# Substitutions in a minibinder against a Corallincola pyrophosphokinase

The starting design is a 63-residue minibinder that lays two helices against 2-amino-4-hydroxy-6-hydroxymethyldihydropteridine pyrophosphokinase from Corallincola. All structures and effects described here come from comparing computed complexes, and none is measured.

Target sequence: MSSYYLCSIGSNIDPELHVEQVITELVTRFGRVTLSPFIYTDPVGIASQRRFLNALFWFNTAQPEGAVKAQFNALEKSHGRDRSDSERSVKDRTLDLDIIAVSATPQFEAPSESYLQPIVQSLFADQALPVGVEFAELNVAGLKLGNRATAVDLDPTTRHISISD

Starting binder sequence: MKKMKKLNLPKPTREAMKKFVESQLKIVDEKKAKINKEGNNMEVYIDLMELAEFLDELLDMLD

This is the structural model for those sequences.
Amino acid sequence: MSSYYLCSIGSNIDPELHVEQVITELVTRFGRVTLSPFIYTDPVGIASQRRFLNALFWFNTAQPEGAVKAQFNALEKSHGRDRSDSERSVKDRTLDLDIIAVSATPQFEAPSESYLQPIVQSLFADQALPVGVEFAELNVAGLKLGNRATAVDLDPTTRHISISD
Amino acid sequence: MKKMKKLNLPKPTREAMKKFVESQLKIVDEKKAKINKEGNNMEVYIDLMELAEFLDELLDMLD
């Protein structure tokens, strides 16, 4: 009755702030979330000069895909509240959440884009990021993550957030 | 999510209420950021998430 969801996170407006918060919020909504490293990538095209912070994550839920998508939309809306920015372009995002694949098992058809392969390999093959890949150092609920694949969970009784590698 | 009904209020009143709600959202966002950085009182973070969702719905009704 449950499905596994492989998803992506992207942000290029205050990306550390938005990503740190959304990790906490995803764990609150869905329980245990398994995250790739968070890496900086160059913007696509000339409409934006802001670097993106990107990651992949997966989780298991009994909720149907439509309900998961609705919750992603609500999170994007919450993170998209306007703080006037005269240099913001149509490609700039405070938070972008997408469902990439849905599966009956924690095995997915991974993204094929070459710039994502370091985080795909880290998430699914337990490989360290290659030399030269710039990663974020994030503070999520007082815990440090971002440079390696990390599982995050919330104890529903104590409300304690924990991580494991 | 269901489409929210618009409030039938005079424009000056709608604009005043909108500015108040926006100021409250700013405070909520600042408090959420502080709690997440400190890593304590997660139940307060969750309450603030719910409050922010209500305030967003209210803004839609005032738009």

On binder helix 1, L25 and D29 meet target R81, K32 pairs with target E25, and N36 and K37 hydrogen-bond around target E20, T24 and the N139–G142 segment. On binder helix 2, M42, Y45, I46 and M49 cover a surface formed by target T24, E25, T28, R159 and I161. Further along, binder E53, D56 and D60 form salt bridges with target R29, R81 and K77, respectively.

Each step alters the parent sequence, meaning the best design up to that point. Substitutions always refer to the binder.

## 1. D29N+K37R+E38S+I46V

In the parent sequence, D29 pairs with target R81, the K37 backbone bonds to target N139, E38 grazes target G142, and I46 rests on target T28 and R159. Together the substitutions leave the predicted stability of the complex about unchanged, and none is kept.

N29 loses the R81 salt bridge and V46 loses R159, while R37 pairs with target E20 and binder D60 picks up R81. These gains may offset the losses.

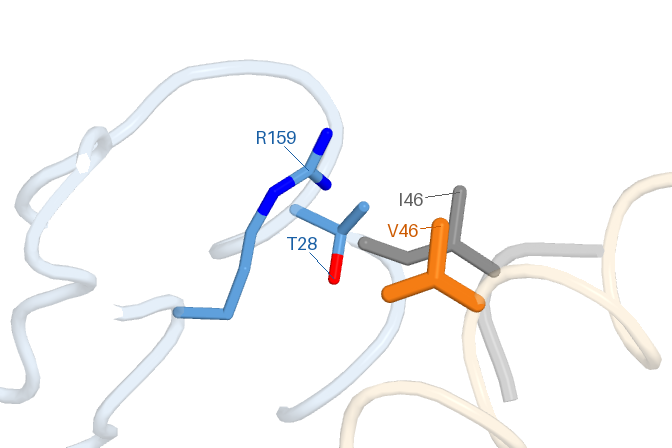
I46V beside target T28 and R159, with the old side chain in gray, the new one in orange and target residues in blue. Here and below, any dashes link polar atoms that lie close in one sampled model; a bond that most other predictions lack is treated as absent in the text.

## 2. N36H

N36, on helix 1, hydrogen-bonds to target T24 and to the target backbone at E20, A141 and G142. Predicted affinity improves after N36H, and the substitution is carried forward.

H36 keeps the bonds to E20 and T24 and lies against target E20, Q21, T24 and V140. Binder Y45 also gains contact with target Q21, and I46 with target L154. The broader packing of the imidazole ring plausibly outweighs the lost bonds around the target loop.

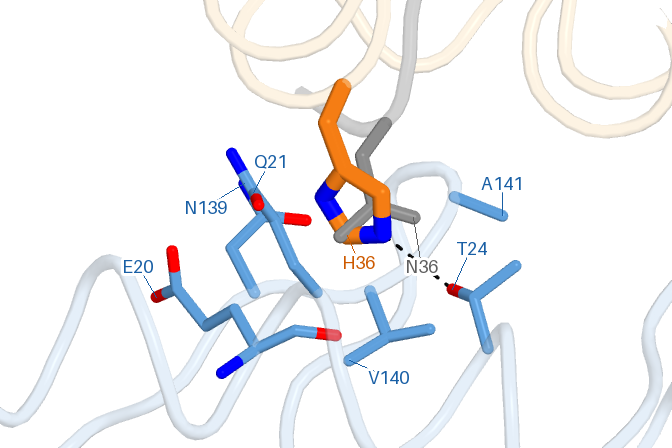
N36H among target E20, Q21, T24, N139, V140 and A141.

## 3. M1R+E43R+M49V+D56N

M1 skims target A70, E43 contacts target R159, M49 covers target E25, T28 and R29, and D56 pairs with target R81. This set of substitutions weakens predicted binding and is dropped.

Neither new arginine holds a steady contact, V49 reaches only E25, and N56 hydrogen-bonds to R81 without a charge pair. Binder D29 and D47 also lose their salt bridges to target R81 and R159. Less packing and a more positive binder beside these arginines may both contribute.

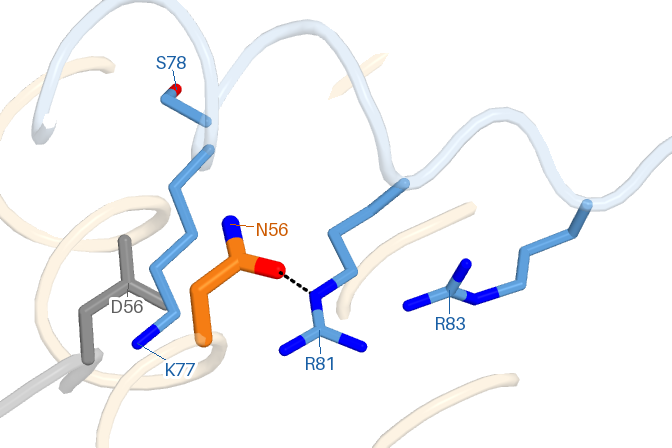
D56N with target K77, S78, R81 and R83.

## 4. I46V

I46, on helix 2, now sits against target T28, L154 and R159. With I46V alone, the binder likely ranks below the parent sequence, so isoleucine stays.

Valine, shorter by a methyl group, no longer reaches L154, and binder M42 loses target I161. The L154 contact was absent from the parent in step 1, which may help explain why I46V was tolerated there, although the accompanying substitutions could also have masked its cost.

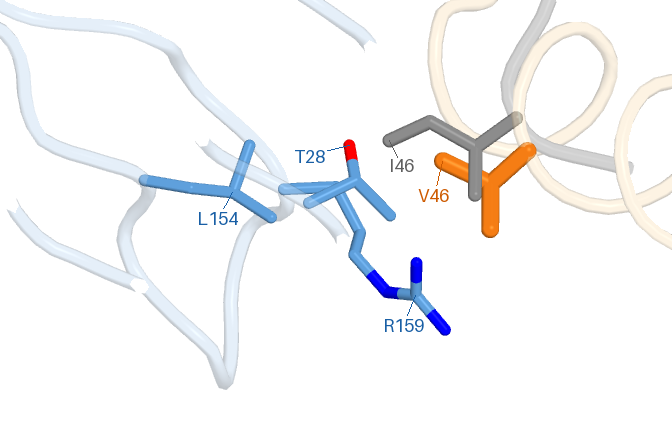
I46V with target T28, L154 and R159.

## 5. M49F

M49, on helix 2, lies across target E25, T28 and R29. The modelled grip of the M49F variant tightens, and it becomes the parent sequence.

F49 retains these contacts and also reaches target L75. A rigid, nonpolar ring probably fills the space between the target helices more completely than flexible methionine does.

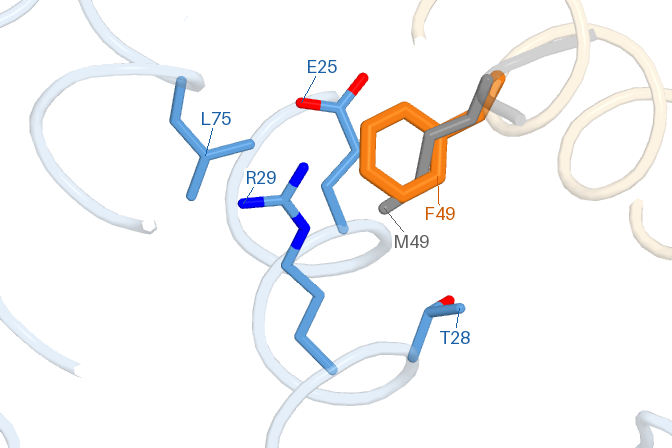
M49F with target E25, T28, R29 and L75.

## 6. E43Q

E43, on helix 2, leans against target R159 and hydrogen-bonds to it through the binder backbone. E43Q is predicted to destabilize the complex and is not retained.

Q43 still touches R159, but its hydrogen bond goes to the backbone of target T158. Because glutamine nearly matches glutamate in size, the likely cost is the altered bond or the loss of negative charge near the arginine.

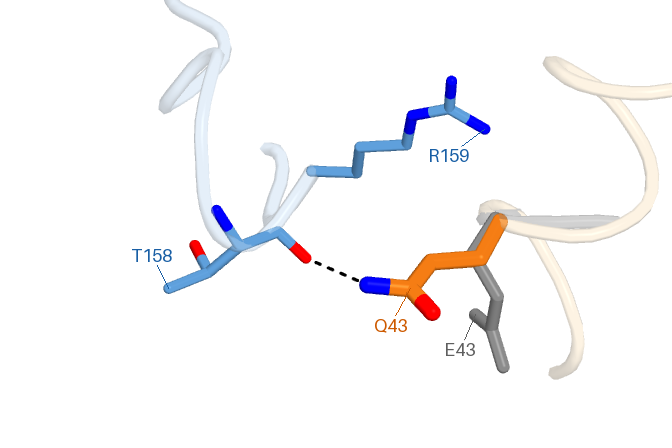
E43Q beside target T158 and R159.

## 7. L25M+D29Y+D47E+A52E

L25 and D29 engage target R81, A52 only brushes it, and D47 pairs with target R159. Computed affinity is greatly reduced after these substitutions, and the parent sequence stands.

M25 still meets R81, but Y29 moves to target D82 and E47 scarcely reaches R159, so both salt bridges disappear. E52 bonds to target S78 while bringing its negative charge close to target E25. Repulsion and lost charge pairs probably add up, though their shares cannot be separated.

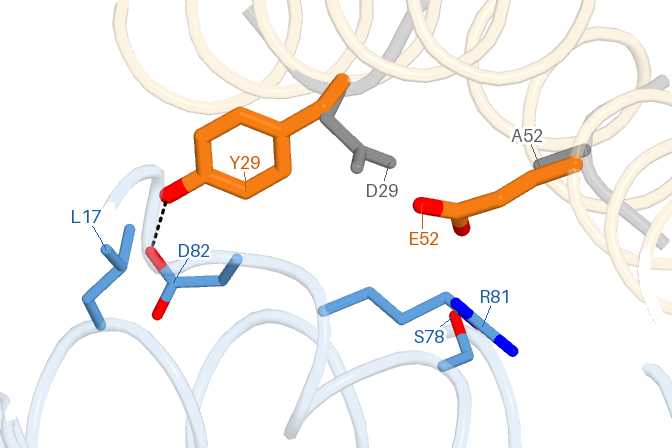
D29Y and A52E with target L17, S78, R81 and D82.

## 8. K26D+K32M+A33E+E53M

K26 has no lasting target contact, A33 grazes target Q21, and E53 pairs with target R29. K32 pairs with target E25 but also lies near the like-charged target R81. The combination strengthens predicted binding, and all four substitutions are carried forward.

D26 stays free, both methionines touch the target only lightly, and E33 settles against target L17. Binder E50 takes over the R29 salt bridge, Y45 gains a bond to Q21, and H36 now bonds to target E20 in place of its earlier backbone and T24 bonds. Removing positive charge near R81 may help, but no single substitution can be credited.

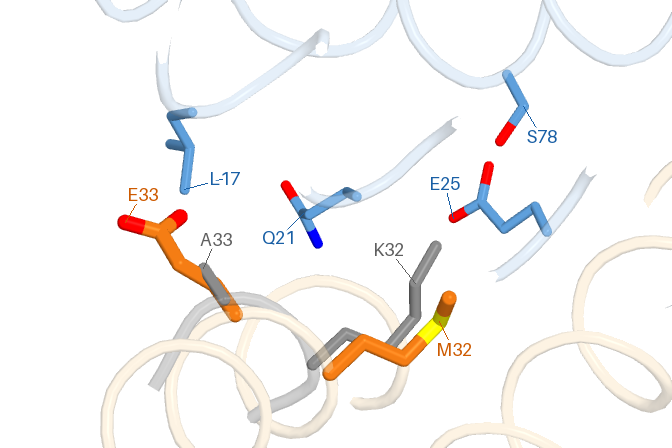
K32M and A33E with target L17, Q21, E25 and S78.

## 9. F49H

F49 fills the site bounded by target E25, T28, R29 and L75. With F49H, the binder is predicted to rank far below the parent sequence, which keeps phenylalanine.

The variant cannot be placed reliably on the target, so its contacts are unknown. Histidine is smaller and more polar, suggesting that this site needs hydrophobic bulk and that a ring alone is insufficient.

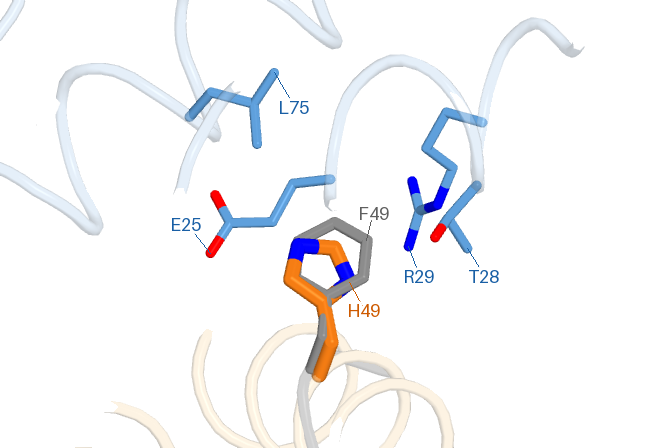
F49H laid onto the parent's pose, with target E25, T28, R29 and L75.

## 10. A52Y

A52, on helix 2, makes only glancing contact with target R81. The predicted grip of the A52Y variant neither tightens nor loosens appreciably, and alanine remains.

Y52 rests on target S78. Binder D56 switches its salt bridge from target R81 to K77, while binder D26 takes up R81. The position appears to have room for a large neutral residue, with the nearby charges simply exchanging partners.

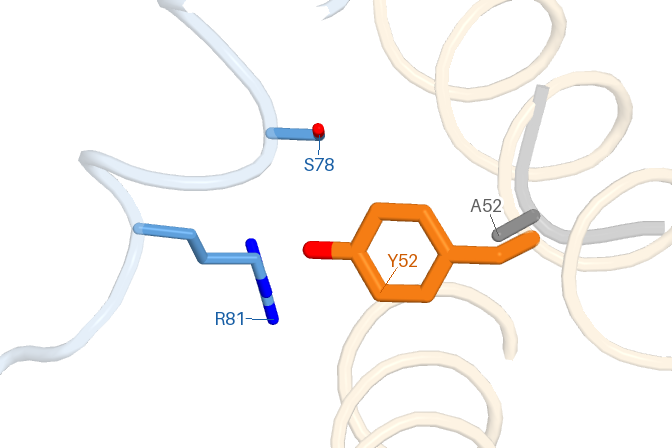
A52Y beside target S78 and R81.

## 11. D56H

D56, on helix 2, forms a salt bridge with target R81. D56H leaves the modelled complex about as stable as before and is not adopted.

H56 lies against target S78 and R81, while binder D26 pairs with R81 and the binder backbone at E22 bonds to it. The D56 salt bridge thus seems replaceable when other groups can satisfy the arginine.

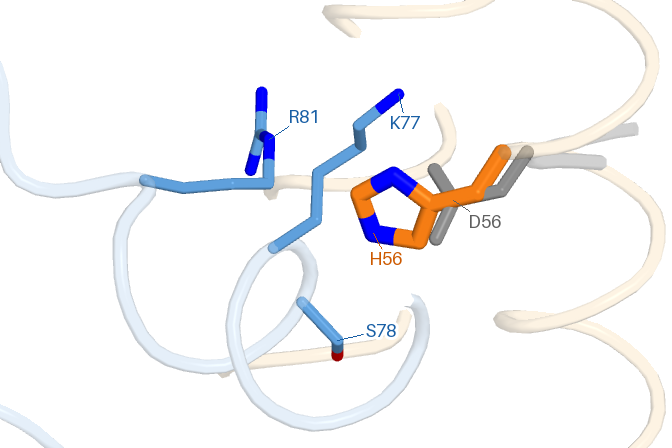
D56H with target K77, S78 and R81.

## 12. L25V+E43D+Y45H+M53I

L25 touches target R81, E43 meets target R159, and M53 skims target R29, A74 and S78. Y45 covers target Q21, T24 and E25, hydrogen-bonding to Q21 and E25. Predicted affinity falls sharply, and the substitutions are discarded.

No dependable binding arrangement emerges, so contacts cannot explain the result. Losing the well-connected tyrosine is a plausible cause, but Y45H is not tested alone.

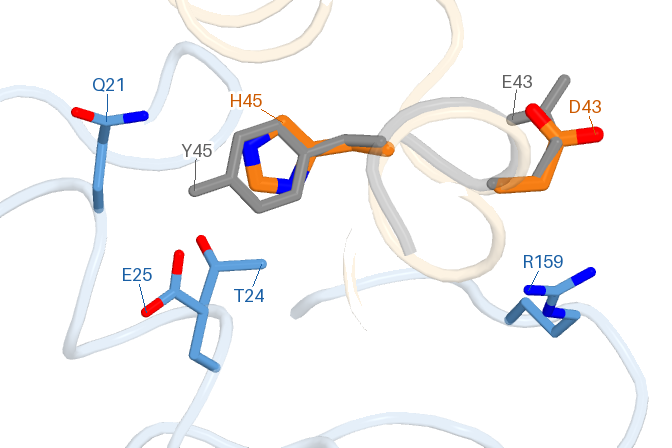
Y45H and E43D laid onto the parent's pose, with target Q21, T24, E25 and R159.

## 13. D47Q

D47, on helix 2, pairs with R159 on a target strand. The charge-removing substitution D47Q weakens predicted binding, so aspartate is retained.

Q47 hardly contacts R159, and binder Y45 loses its bond to target Q21. The salt bridge probably matters here. Glutamate also failed to form it in step 7, hinting that length counts as well as charge.

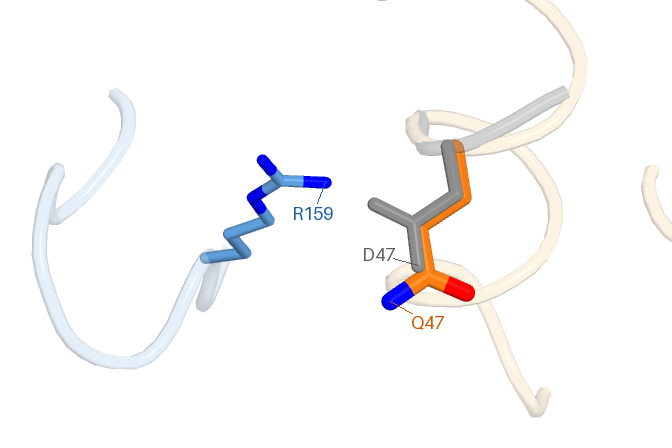
D47Q beside target R159.

## 14. H36N

H36 hydrogen-bonds to target E20 and lies against E20 and Q21. With H36N, which restores the starting residue, the binder likely ranks below the parent sequence, and histidine stays.

N36 recovers its original hydrogen bonds, and the binder K37 backbone again bonds to target N139, but binder Y45 loses its hold on Q21. In agreement with step 2, contact around Q21 appears more valuable than bonding to the target loop.

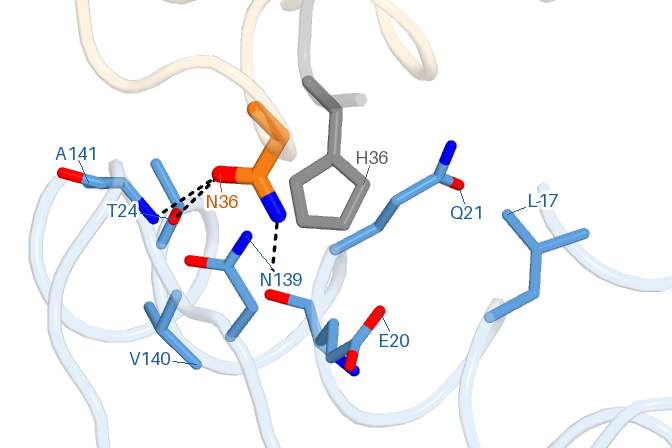
H36N among target L17, E20, Q21, T24, N139, V140 and A141.

## 15. Y45N+F49N+E50Y+D60W

Y45 and F49 cover the target helix from Q21 to R29, while E50 and D60 pair with target R29 and K77. The computed grip of this variant loosens greatly, and it is set aside.

The binder shifts position. N45 retains only target E25, N49 loses target L75, and Y50 and W60 trade salt bridges for contacts that include target L154 and P64, respectively. Binder L25 and D29 also release target R81. Replacing the central aromatic residues with small amides may unseat the interface, compounded by the lost charges.

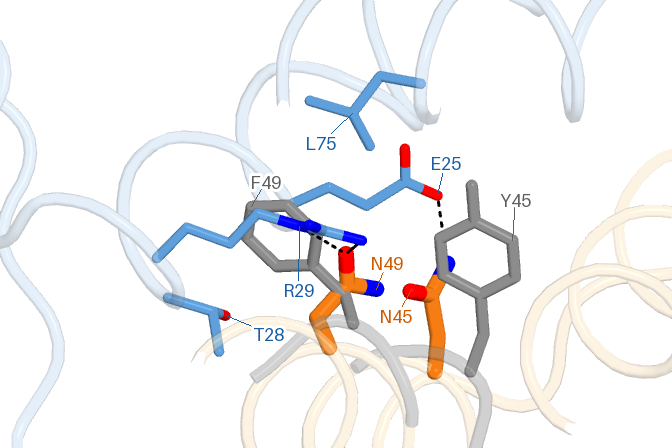
F49N and Y45N with target E25, T28, R29 and L75, the old binder laid onto the new pose.

## 16. H36N+E43S+D47Y+F49M

H36 meets target E20 and Q21, E43 and D47 engage target R159, and F49 reaches target L75. These substitutions are predicted to destabilize the complex severely, and none is kept.

The variant has no trustworthy placement from which to read contacts. It undoes the gains of steps 2 and 5 and removes both acids near R159, so several separate costs probably accumulate.

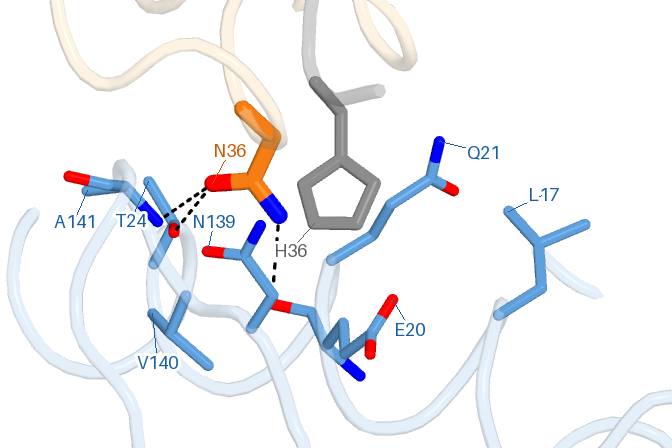
H36N with target L17, E20, Q21, T24, N139, V140 and A141.

## 17. M32A+H36F+K37L+D60L

M32 lightly contacts target Q21 and E25, H36 bonds to target E20, K37 brushes target L17, and D60 pairs with target K77. Expected affinity is much reduced, and the parent sequence is unchanged.

F36 lies against L17, E20 and Q21, but its ring cannot make histidine's hydrogen bond. A32 loses contact, L37 remains peripheral, and L60 cannot pair with K77. Binder Y45 and F49 also lose packing against target E25 and T28. The missing polar contacts and looser centre may share responsibility.

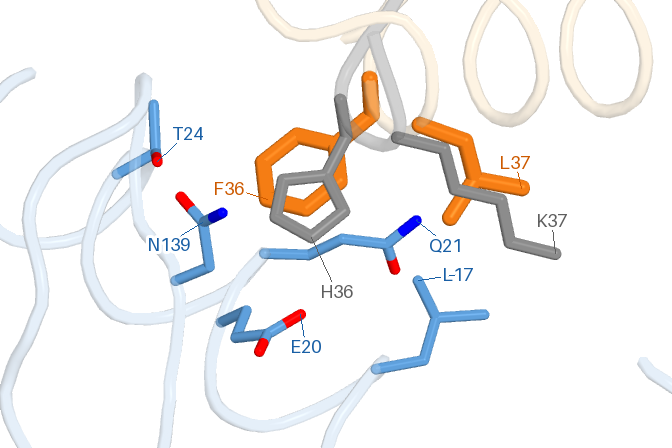
H36F and K37L with target L17, E20, Q21, T24 and N139.

## The resulting design and what the target favors

The best design is the one from step 8, carrying K26D+K32M+A33E+N36H+M49F+E53M. It is predicted to bind far better than the starting design, and its interface is modelled with confidence.

Final binder sequence: MKKMKKLNLPKPTREAMKKFVESQLDIVDEKMEKIHKEGNNMEVYIDLFELAMFLDELLDMLD

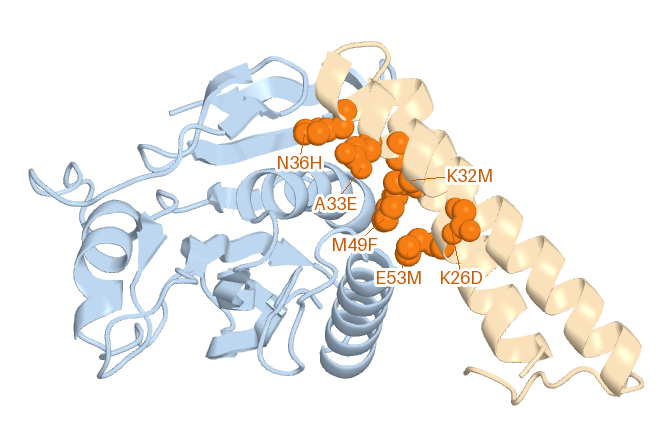
The whole final complex, with the target in pale blue, the binder in pale orange and side chains that differ from the start as orange spheres.

The predictions favor a core of large side chains on binder helix 2. Phenylalanine at 49 reaches target L75 and outperforms methionine and histidine, while isoleucine at 46 reaches target L154 where valine falls short. Tyrosine at 45 spans target Q21, T24 and E25, although it is replaced only in combinations. On helix 1, position 36 favors histidine, which combines packing against target Q21 with a hydrogen bond to target E20.

Around this core, the predictions favor acidic binder residues facing the target's basic ones. The clearest cases are E43 and D47 beside target R159, where glutamine at either position lowers predicted affinity. Binder E50 pairs with target R29, D60 with target K77, and D29 and D56 with target R81. This end appears more forgiving, accepting tyrosine at binder position 52 or histidine at 56 without clear gain.

The predictions argue against shrinking the core, making position 49 polar or neutralizing the acids near target R159. On the weaker evidence of combined substitutions, they also disfavor an acid at binder position 52, close to target E25, and a purely nonpolar ring at binder position 36.